Fitting an antibody to the UPF0102 protein HOJ77_03100

A surface that mixes oily and charged side chains poses a chemical problem: a binder has to cover the first without stranding the second away from water. The bacterial UPF0102 protein HOJ77_03100 offers such a site, with a helix of hydrophobic and charged residues lying beside strands and loops. Our binder is an antibody Fv. All structures and binding effects here are predicted by computation, not measured in a laboratory.

Target sequence: MAKHNKLGKDGELIAFMVLQRDGYNILQTNWKFQKAEVDIIAQKDGFLIFIEVKTRGSKKFGNPSDSIDKKKISLYKDAVEGYLEQYPSELEVRFDVVNIIIGKDETEIEHIPNAF

Starting antibody: VH: QVQLVQSGAEVKKPGSSVKVSCKASGGTTEPSLISWVRQAPGQGLEWMGWIITNAGVANYAQKFQGRVIITADESSNTAYMELNSLKSEDTAVYYCAKDGDGFKNYDPDKGGKKTEIWGQGTMVTVSS VL: DIVLTQTPLSLPVSLGDQASISCRSSQSLLNSNNNTYLHWYLQKPGQSPKLLIYKVSNRASGVPDRFSGSGSGTDFTLKISRVEAEDLGVYFCSQETRSFRFTFGAGTKLELK

Predicted complex (target, then binder):
């Protein structure tokens, strides 16, 4: 993946580093199943966690917390089923959002557990 | 094991620039966060900034904003710190450091215990 | 910026002594995610710093259990239960923000009496 979505890719790498520091066991990044792509799959505290990373530039003021649209939620649910078929697990499933604002001088990070 | 190997000592004149390299050897091309820290002779540690390799996203300490540029070359597994407009008070040992628990090196059987890897340091002397 | 104040700046000991080093932060280090990113480093003469304790009380890989960290909010302590010769050097506390920005204390030199 060497293409044009640099801001999103950078946000995903920042989210990866944040989650790793905070003790999340990262299982997959950019995991694809059918039409879905899950940015990060992790486990922590008895949860199997599917994580959507949302990234904005610093000039975008205001909350980047647009709700995940229903189509994407449906794709994530399909991804969970596909993942568990390949990697069986008894962990409780959780869906998180990580919001990243990449500024010129600072980066802002918000992790929202159980976001959808 | 991953090691960070830095470029050699440099002697510089005031007003010039220095570019210190930090090469990750024995490791992988996985993304990592490389921090730069300096230490003036007989003084404490001072954080300068970080870069996430593969992304090129960098953040700088306010003290160095506008004088420091941190970059990375993914193909050579090398990060760089360039400090411009050097002054005698910039005489210091410059270190790079990274988290040793990068994505590829993660091993759940080891319980995710944190490691941290520091380069050997690069002495930069600024004198007229 | 967050300021970390270490005491003492010099700590003379005999081998086998217990040692205690304090780090006080100018503001609380408890983040909204309930993490406290307060870390301890040892720098031995002529060497790079080495991480000892991360997030207040967790020993880094390879660090002996004679090292322990404690504290909360603004007050933190590193303890060494039985000082060995390899423990001599300068100890730094540091704090890290959620976005990986660091500051360091001035250091505490652990040295023989």
């Amino acid at each position: 993946m060497a293409k044009h979505n640099k801001l999103g890719k950078d946000g995903e790498l920042i989210a990866f580093m944040v989650l790793q520091r905070d003790g999340y066991n990262i299982l997959q990044t950019n995991w694809k199943f059918q039409k879905a792509e899950v940015d990060i799959i992790a486990q922590k505290d008895g949860f199997l966690i599917f994580i959507e990373v949302k990234t904005r530039g610093s000039k975008k003021f205001g909350n980047p917390s647009d709700s995940i649209d229903k189509k994407k939620i449906s794709l994530y649910k399909d991804a969970v089923e596909g993942y568990l078929e390949q990697y069986p697990s008894e962990l409780e499933v959780r869906f998180d959002v990580v919001n990243i604002i990449i500024g010129k001088d600072e980066t802002e990070i918000e992790h929202i557990p159980n976001a959808f | 094991q991953v090691q960070l190997v830095q470029s050699g000592a440099e002697v510089k004149k005031p007003g010039s620039s220095v570019k210190v390299s930090c090469k990750a050897s024995g490791g992988t091309t996985e993304p990592s966060l490389i921090s730069w820290v300096r230490q003036a002779p007989g003084q404490g540690l001072e954080w300068m900034g970080w870069i996430i390799t593969n992304a090129g996203v960098a953040n700088y300490a306010q003290k160095f904003q506008g004088r420091v540029i941190i970059t990375a070359d993914e193909s050579s597994n090398t990060a760089y710190m360039e400090l411009n407009s050097l002054k005698s008070e910039d005489t210091a040992v410059y270190y790079c450091a990274k988290d040793g628990d990068g994505f590829k090196n993660y091993d759940p059987d080891k319980g995710g215990k944190k490691t941290e890897i520091w380069g050997q340091g690069t002495m930069v002397t600024v004198s007229s | 910026d967050i300021v970390l104040t270490q005491t003492p700046l010099s700590l003379p000991v005999s081998l086998g002594d217990q040692a205690s080093i304090s780090c006080r932060s100018s503001q609380s280090l408890l983040n909204s995610n309930n993490n406290t990113y307060l870390h301890w480093y040892l720098q031995k003469p002529g060497q790079s710093p080495k991480l000892l304790i991360y997030k207040v009380s967790n020993r880094a890989s390879g660090v002996p259990d004679r090292f322990s960290g404690s504290g909360s909010g603004t007050d933190f302590t590193l303890k060494i239960s039985r000082v060995e010769a390899e423990d001599l050097g300068v100890y730094f506390c540091s704090q890290e923000t959620r976005s990986f920005r660091f500051t360091f204390g001035a250091g505490t030199k652990l040295e023989l009496k």

Antibody residues carry VH or VL and are numbered sequentially along each chain; residues without a prefix belong to the target. Each design is made from the running best and compared with it.

Design 1. VH Asn59His ranks far lower. The asparagine, in CDR-H2, only brushes Asp105, Glu106 and Thr107, yet histidine leaves the antibody without a reliable pose. The ring may be too bulky here, though such light contacts hardly explain so large a loss.

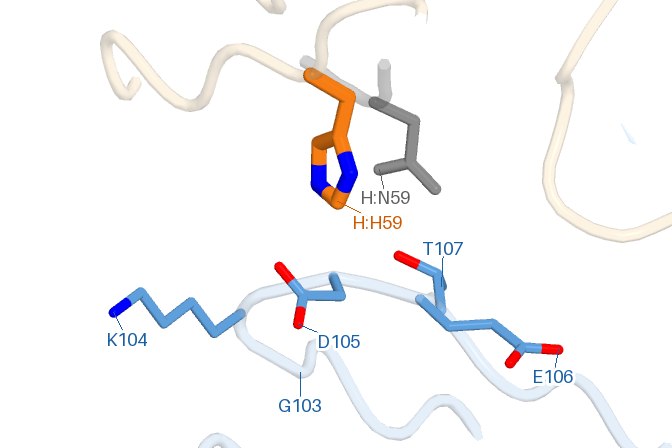
VH Asn59His beside target residues Gly103 to Thr107, with the old side chain gray, the new one orange and the target blue. In every panel, a dashed line is a polar contact in that particular model; the text follows the consensus of the predictions, so the two can differ.

Design 2. VH Pro108Ile + VL Tyr37His + VL Phe100Thr + VL Arg101Ile ranks worse. VL Phe100 in CDR-L3 lies against Met17, Val18 and Arg21, while the smaller threonine packs only on Ile109. Two CDR-L3 backbone hydrogen bonds to Arg21 also disappear. VL His37 keeps the tyrosine's contacts, and neither isoleucine holds the target. Uncovering the helix may be the cost, but no mutation is isolated.

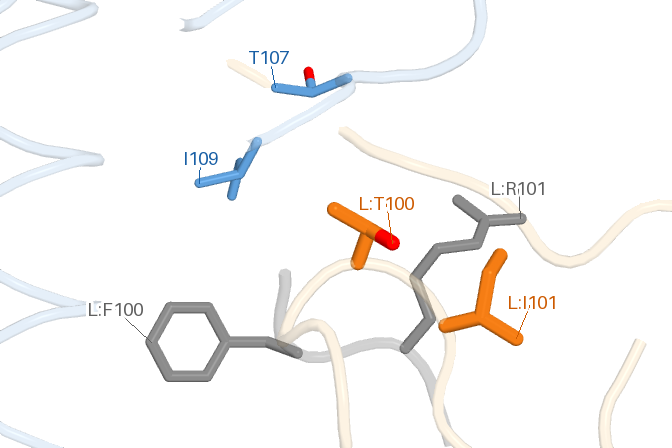
VL Phe100Thr and VL Arg101Ile near Thr107 and Ile109, with the old binder laid onto the new pose.

Design 3. VH Asn105Pro + VL Tyr37His is predicted to improve binding and becomes the running best. In CDR-L1, histidine again packs on Arg21 and hydrogen-bonds to Asp22, as tyrosine does. The proline only grazes Phe16 and Ile26, but its CDR-H3 neighbours engage: VH Phe103 meets Met17, and the backbones of VH Lys104 and VH Tyr106 bond to Gln20 and Ile26. Proline may stiffen the loop into a useful shape, offsetting the loss of the same two CDR-L3 bonds.

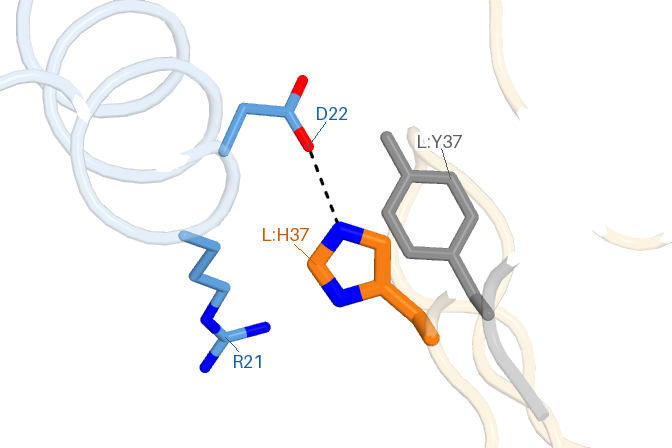
VL Tyr37His next to Arg21 and Asp22.

Design 4. With VH Ala58Val, predicted binding is stronger, and the mutation is carried forward. Alanine has no steady contact, whereas valine's backbone hydrogen-bonds to Thr107. VH Val57 and VH Asn59 now pack on that threonine too, although a few contacts elsewhere are lost. Branched valine favors an extended backbone, which may line CDR-H2 up with the target strand.

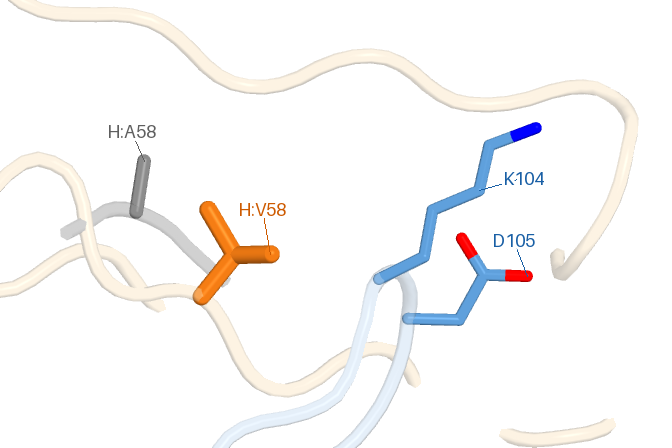
VH Ala58Val near Lys104 and Asp105.

Design 5. VH Phe103Gln ranks lower. This CDR-H3 position trades packing on Met17 for a backbone hydrogen bond to Gln20, and VH Leu33 loses its hold on Met17 as well. In this setting, a polar amide is probably a poorer partner for methionine than an aromatic ring.

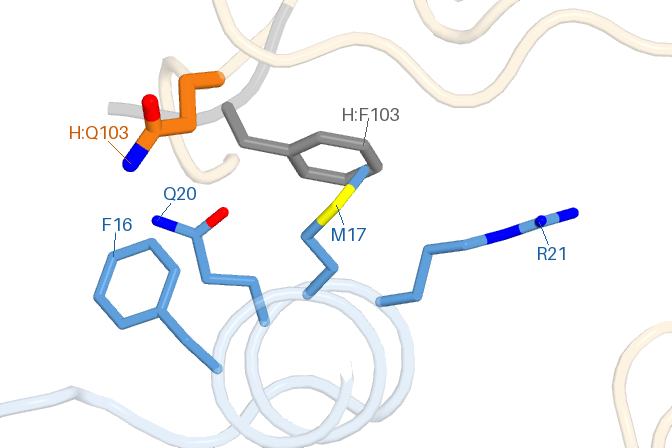
VH Phe103Gln among Phe16, Met17, Gln20 and Arg21.

Design 6. VH Pro31Glu + VH Val57Tyr is predicted to impair binding severely, and no dependable pose emerges. VH Pro31 in CDR-H1 rests on Leu13, while VH Val57 nestles among Asp10, Ile14, Ile102 and Thr107. A charge beside leucine or a large ring in the valine's space could each be responsible.

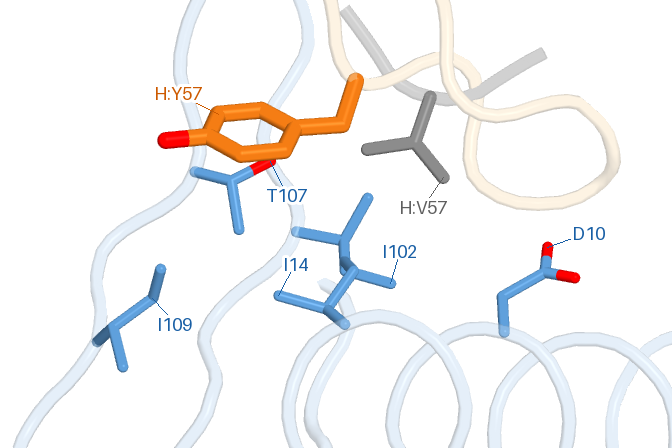
VH Val57Tyr with Asp10, Ile14, Ile102, Thr107 and Ile109.

Design 7. VH Asn59Pro + VH Tyr106Phe ranks far worse, and the pose shifts. The asparagine's hydrogen bond to the Thr107 backbone vanishes, along with bonds from VH Val58 and VH Tyr60 on either side. Proline, which has no backbone NH, plausibly disrupts this stretch. Meanwhile the phenylalanine, lacking tyrosine's hydroxyl, gives up a bond to Thr29 and moves from Leu27 and Gln28 to Asn25 and Ile26.

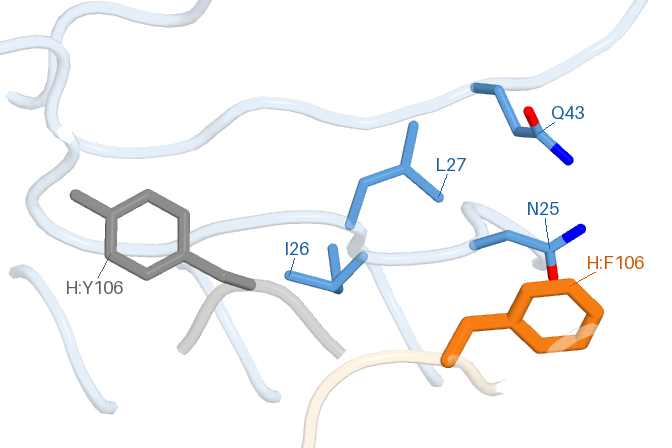
VH Tyr106Phe near Asn25, Ile26, Leu27 and Gln43, with the old binder laid onto the new pose.

Design 8. VH Pro108Val + VL Phe100Arg leaves the ranking about level, so the running best stays. Arginine keeps the ring's contact with Val18 but loses Met17 and Ile109. It forms a salt bridge with Asp22 while sitting close to the like charge of Arg21, so gains and costs may cancel. VH position 108 has little contact either way.

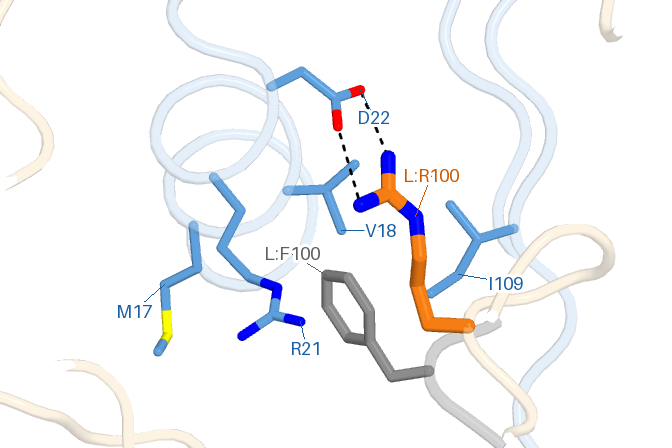
VL Phe100Arg among Met17, Val18, Arg21, Asp22 and Ile109.

Design 9. For VH Pro31Leu + VH Val57Ile + VH Phe103Leu + VL Arg101Thr, predicted binding is much weaker. VH Leu31 no longer reaches Leu13, and VH Ile57 keeps the valine's other partners but drops Thr107. VH Leu103 still covers Met17, and the VL mutation removes only a glancing contact. Suspicion falls on VH positions 31 and 57, also changed in design 6, but neither is tested alone.

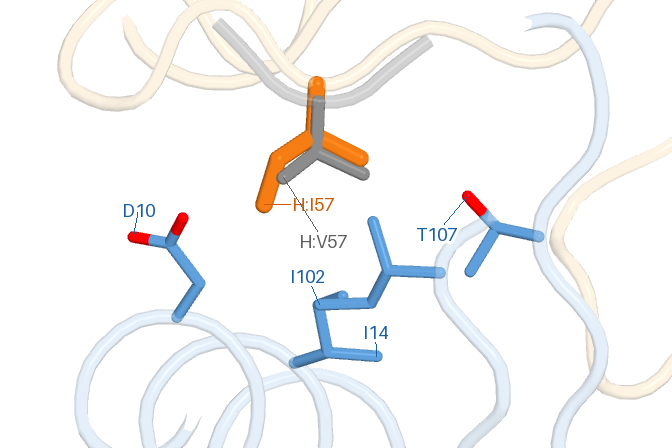
VH Val57Ile with Asp10, Ile14, Ile102 and Thr107.

Design 10. VH Asp107Asn + VL Ser32Trp ranks lower. The serine in CDR-L1 hydrogen-bonds to the His111 backbone; tryptophan instead packs on His111 and Pro113, and neighbouring VL Asn31 loses its bond to Asp22. The new VH asparagine just skims Gln20. Extra bulk seems a poor exchange for these polar links.

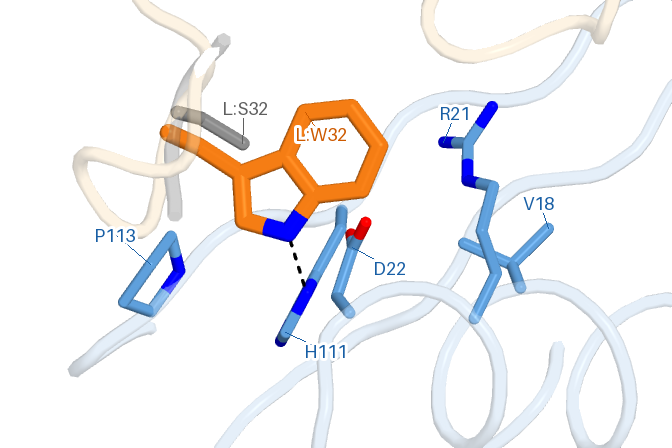
VL Ser32Trp with Val18, Arg21, Asp22, His111 and Pro113.

Design 11. VH Ile52Arg ranks far lower, with no trustworthy pose. Isoleucine in CDR-H2 packs against Met17 on the helix's hydrophobic face. Arginine brings a long, charged side chain to that spot, where it would probably lose water without finding a partner.

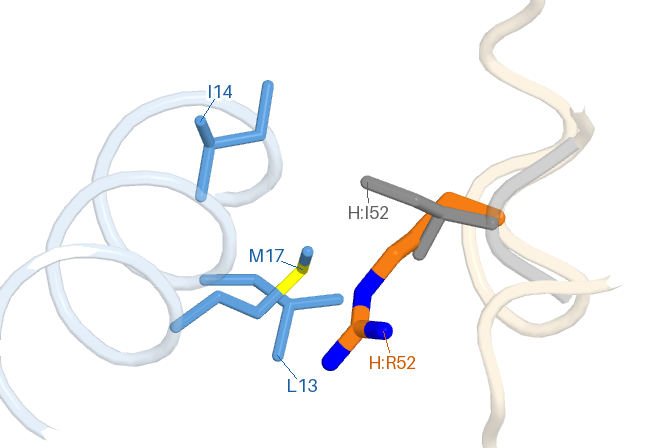
VH Ile52Arg by Leu13, Ile14 and Met17, with the variant laid onto the earlier design's pose.

Design 12. VH Ala55Ile + VH Phe103Gln + VH Gly111Pro + VL Asn33Ala ranks higher and takes over as the running best. VH Ile55 keeps the backbone bond to Lys6 and the packing on Asp10, and extends to Leu13. VH Pro111 settles on Gly23. VL Ala33 gives up asparagine's hydrogen bonds but still packs on Asp22 and Tyr24, while VL Asn35 gains a bond to Asp22. VH Gln103, unfavorable alone in design 5, again loses Met17, so the other mutations presumably compensate.

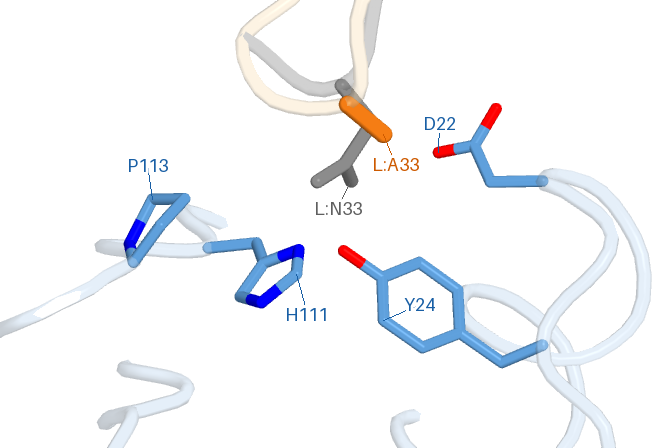
VL Asn33Ala beside Asp22, Tyr24, His111 and Pro113.

Design 13. VH Leu33Ile + VH Asn54Ala + VL Glu96Tyr + VL Ser99Thr is predicted to impair binding greatly. In CDR-L3, VL Glu96 holds Arg21 through a salt bridge and a backbone hydrogen bond, and tyrosine keeps neither. VL Thr99 loses the serine's bond to the Ile109 backbone. VH Ile33 adds packing on Met17 and Arg21, and VH position 54 stays marginal. The lost polar anchors are the likeliest cause.

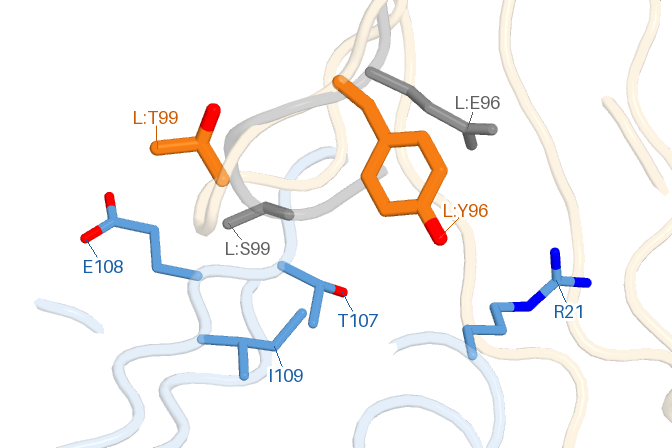
VL Ser99Thr and VL Glu96Tyr with Arg21, Thr107, Glu108 and Ile109.

Design 14. VH Val57Ala + VH Asn59Ser + VL Ser99Tyr + VL Phe100Tyr ranks about the same and is not kept. Alanine loosens the packing on Ile14, Ile102 and Thr107, but serine preserves the bond to the Thr107 backbone. VL Tyr99 loses the Ile109 backbone bond, yet covers Val18 and Ile109 and bonds to Asp22, while VL Tyr100 bonds to Arg21. The CDR-L3 contacts appear to be largely redistributed.

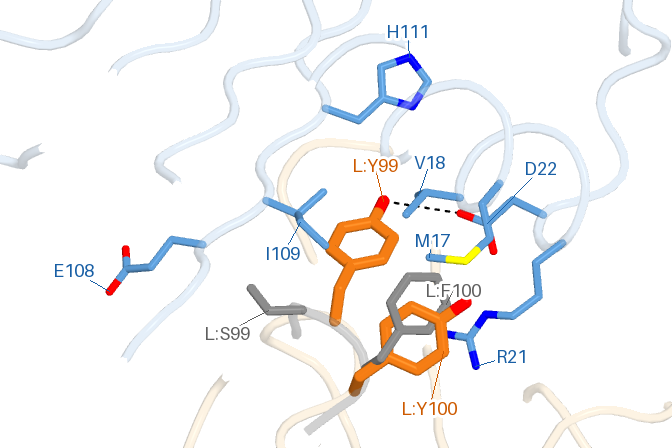
VL Phe100Tyr and VL Ser99Tyr around Val18, Arg21, Asp22 and Ile109.

Design 15. VH Val58Ser + VL Ser99Asn ranks much worse. VL Asn99 retains the bond to the Ile109 backbone and packs on Glu108. VH Ser58, however, loses its backbone bond to Thr107, and VH Trp50, VH Val57 and VH Asn59 each lose packing. This nearly mirrors design 4, suggesting again that valine organizes CDR-H2.

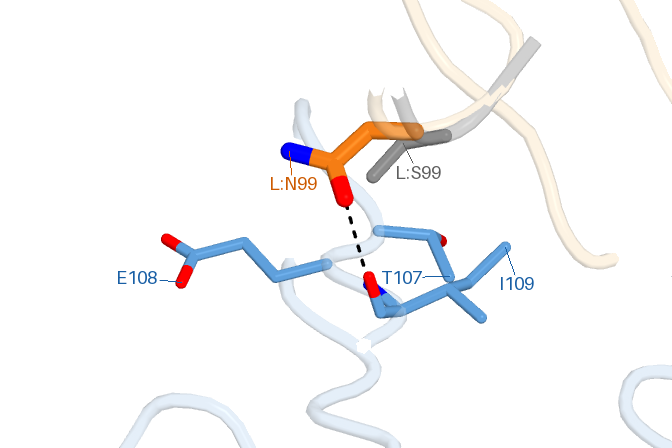
VL Ser99Asn alongside Thr107, Glu108 and Ile109.

Design 16. VH Leu33Val + VH Pro111Gly makes no clear difference to predicted binding, and the running best stands. Valine, like leucine, only grazes Met17, and glycine gives up the packing on Gly23. That contact seems dispensable, so proline may not be what lifts design 12.

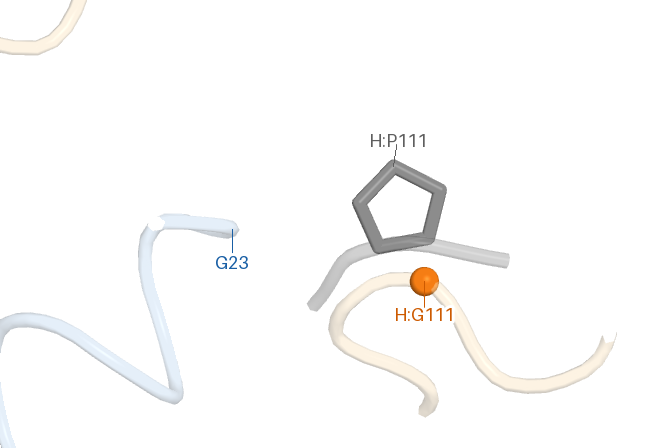
VH Pro111Gly near Gly23.

The best overall is design 12, which ranks far higher than the start and has a confidently predicted interface. It carries VH Ala55Ile + VH Ala58Val + VH Phe103Gln + VH Asn105Pro + VH Gly111Pro + VL Asn33Ala + VL Tyr37His.

Final antibody: VH: QVQLVQSGAEVKKPGSSVKVSCKASGGTTEPSLISWVRQAPGQGLEWMGWIITNIGVVNYAQKFQGRVIITADESSNTAYMELNSLKSEDTAVYYCAKDGDGQKPYDPDKPGKKTEIWGQGTMVTVSS VL: DIVLTQTPLSLPVSLGDQASISCRSSQSLLNSANNTHLHWYLQKPGQSPKLLIYKVSNRASGVPDRFSGSGSGTDFTLKISRVEAEDLGVYFCSQETRSFRFTFGAGTKLELK

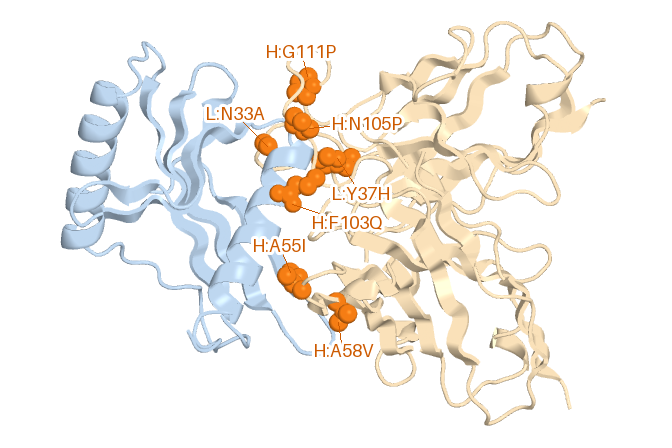
The final complex, with the target pale blue, the binder pale orange and side chains that differ from the start as orange spheres.

What does this target want? The predictions favor compact hydrophobic side chains over Leu13, Ile14 and Met17, supplied by VH Pro31, VH Ile52, VH Ile55 and VH Val57. Along Asp105 to Thr107, they favor a run of hydrogen bonds, supported by valine at VH 58 and a small polar residue at VH 59.

Around Arg21 and Asp22, the favored partners are acidic VL Glu96 and the hydrogen-bonding VL Asn31, VL Asn35 and VL His37. Small VL Ser32 reaches the His111 backbone, and VL positions 99 and 100 cover Ile109 and Val18, with some freedom as long as a large side chain remains.

The clearest things to avoid are arginine at VH 52 and histidine at VH 59. With less certainty, because these mutations come in groups, the predictions also disfavor proline at VH 59, serine at VH 58, enlarging VH 57, replacing VH Pro31 and removing the acid that pairs with Arg21.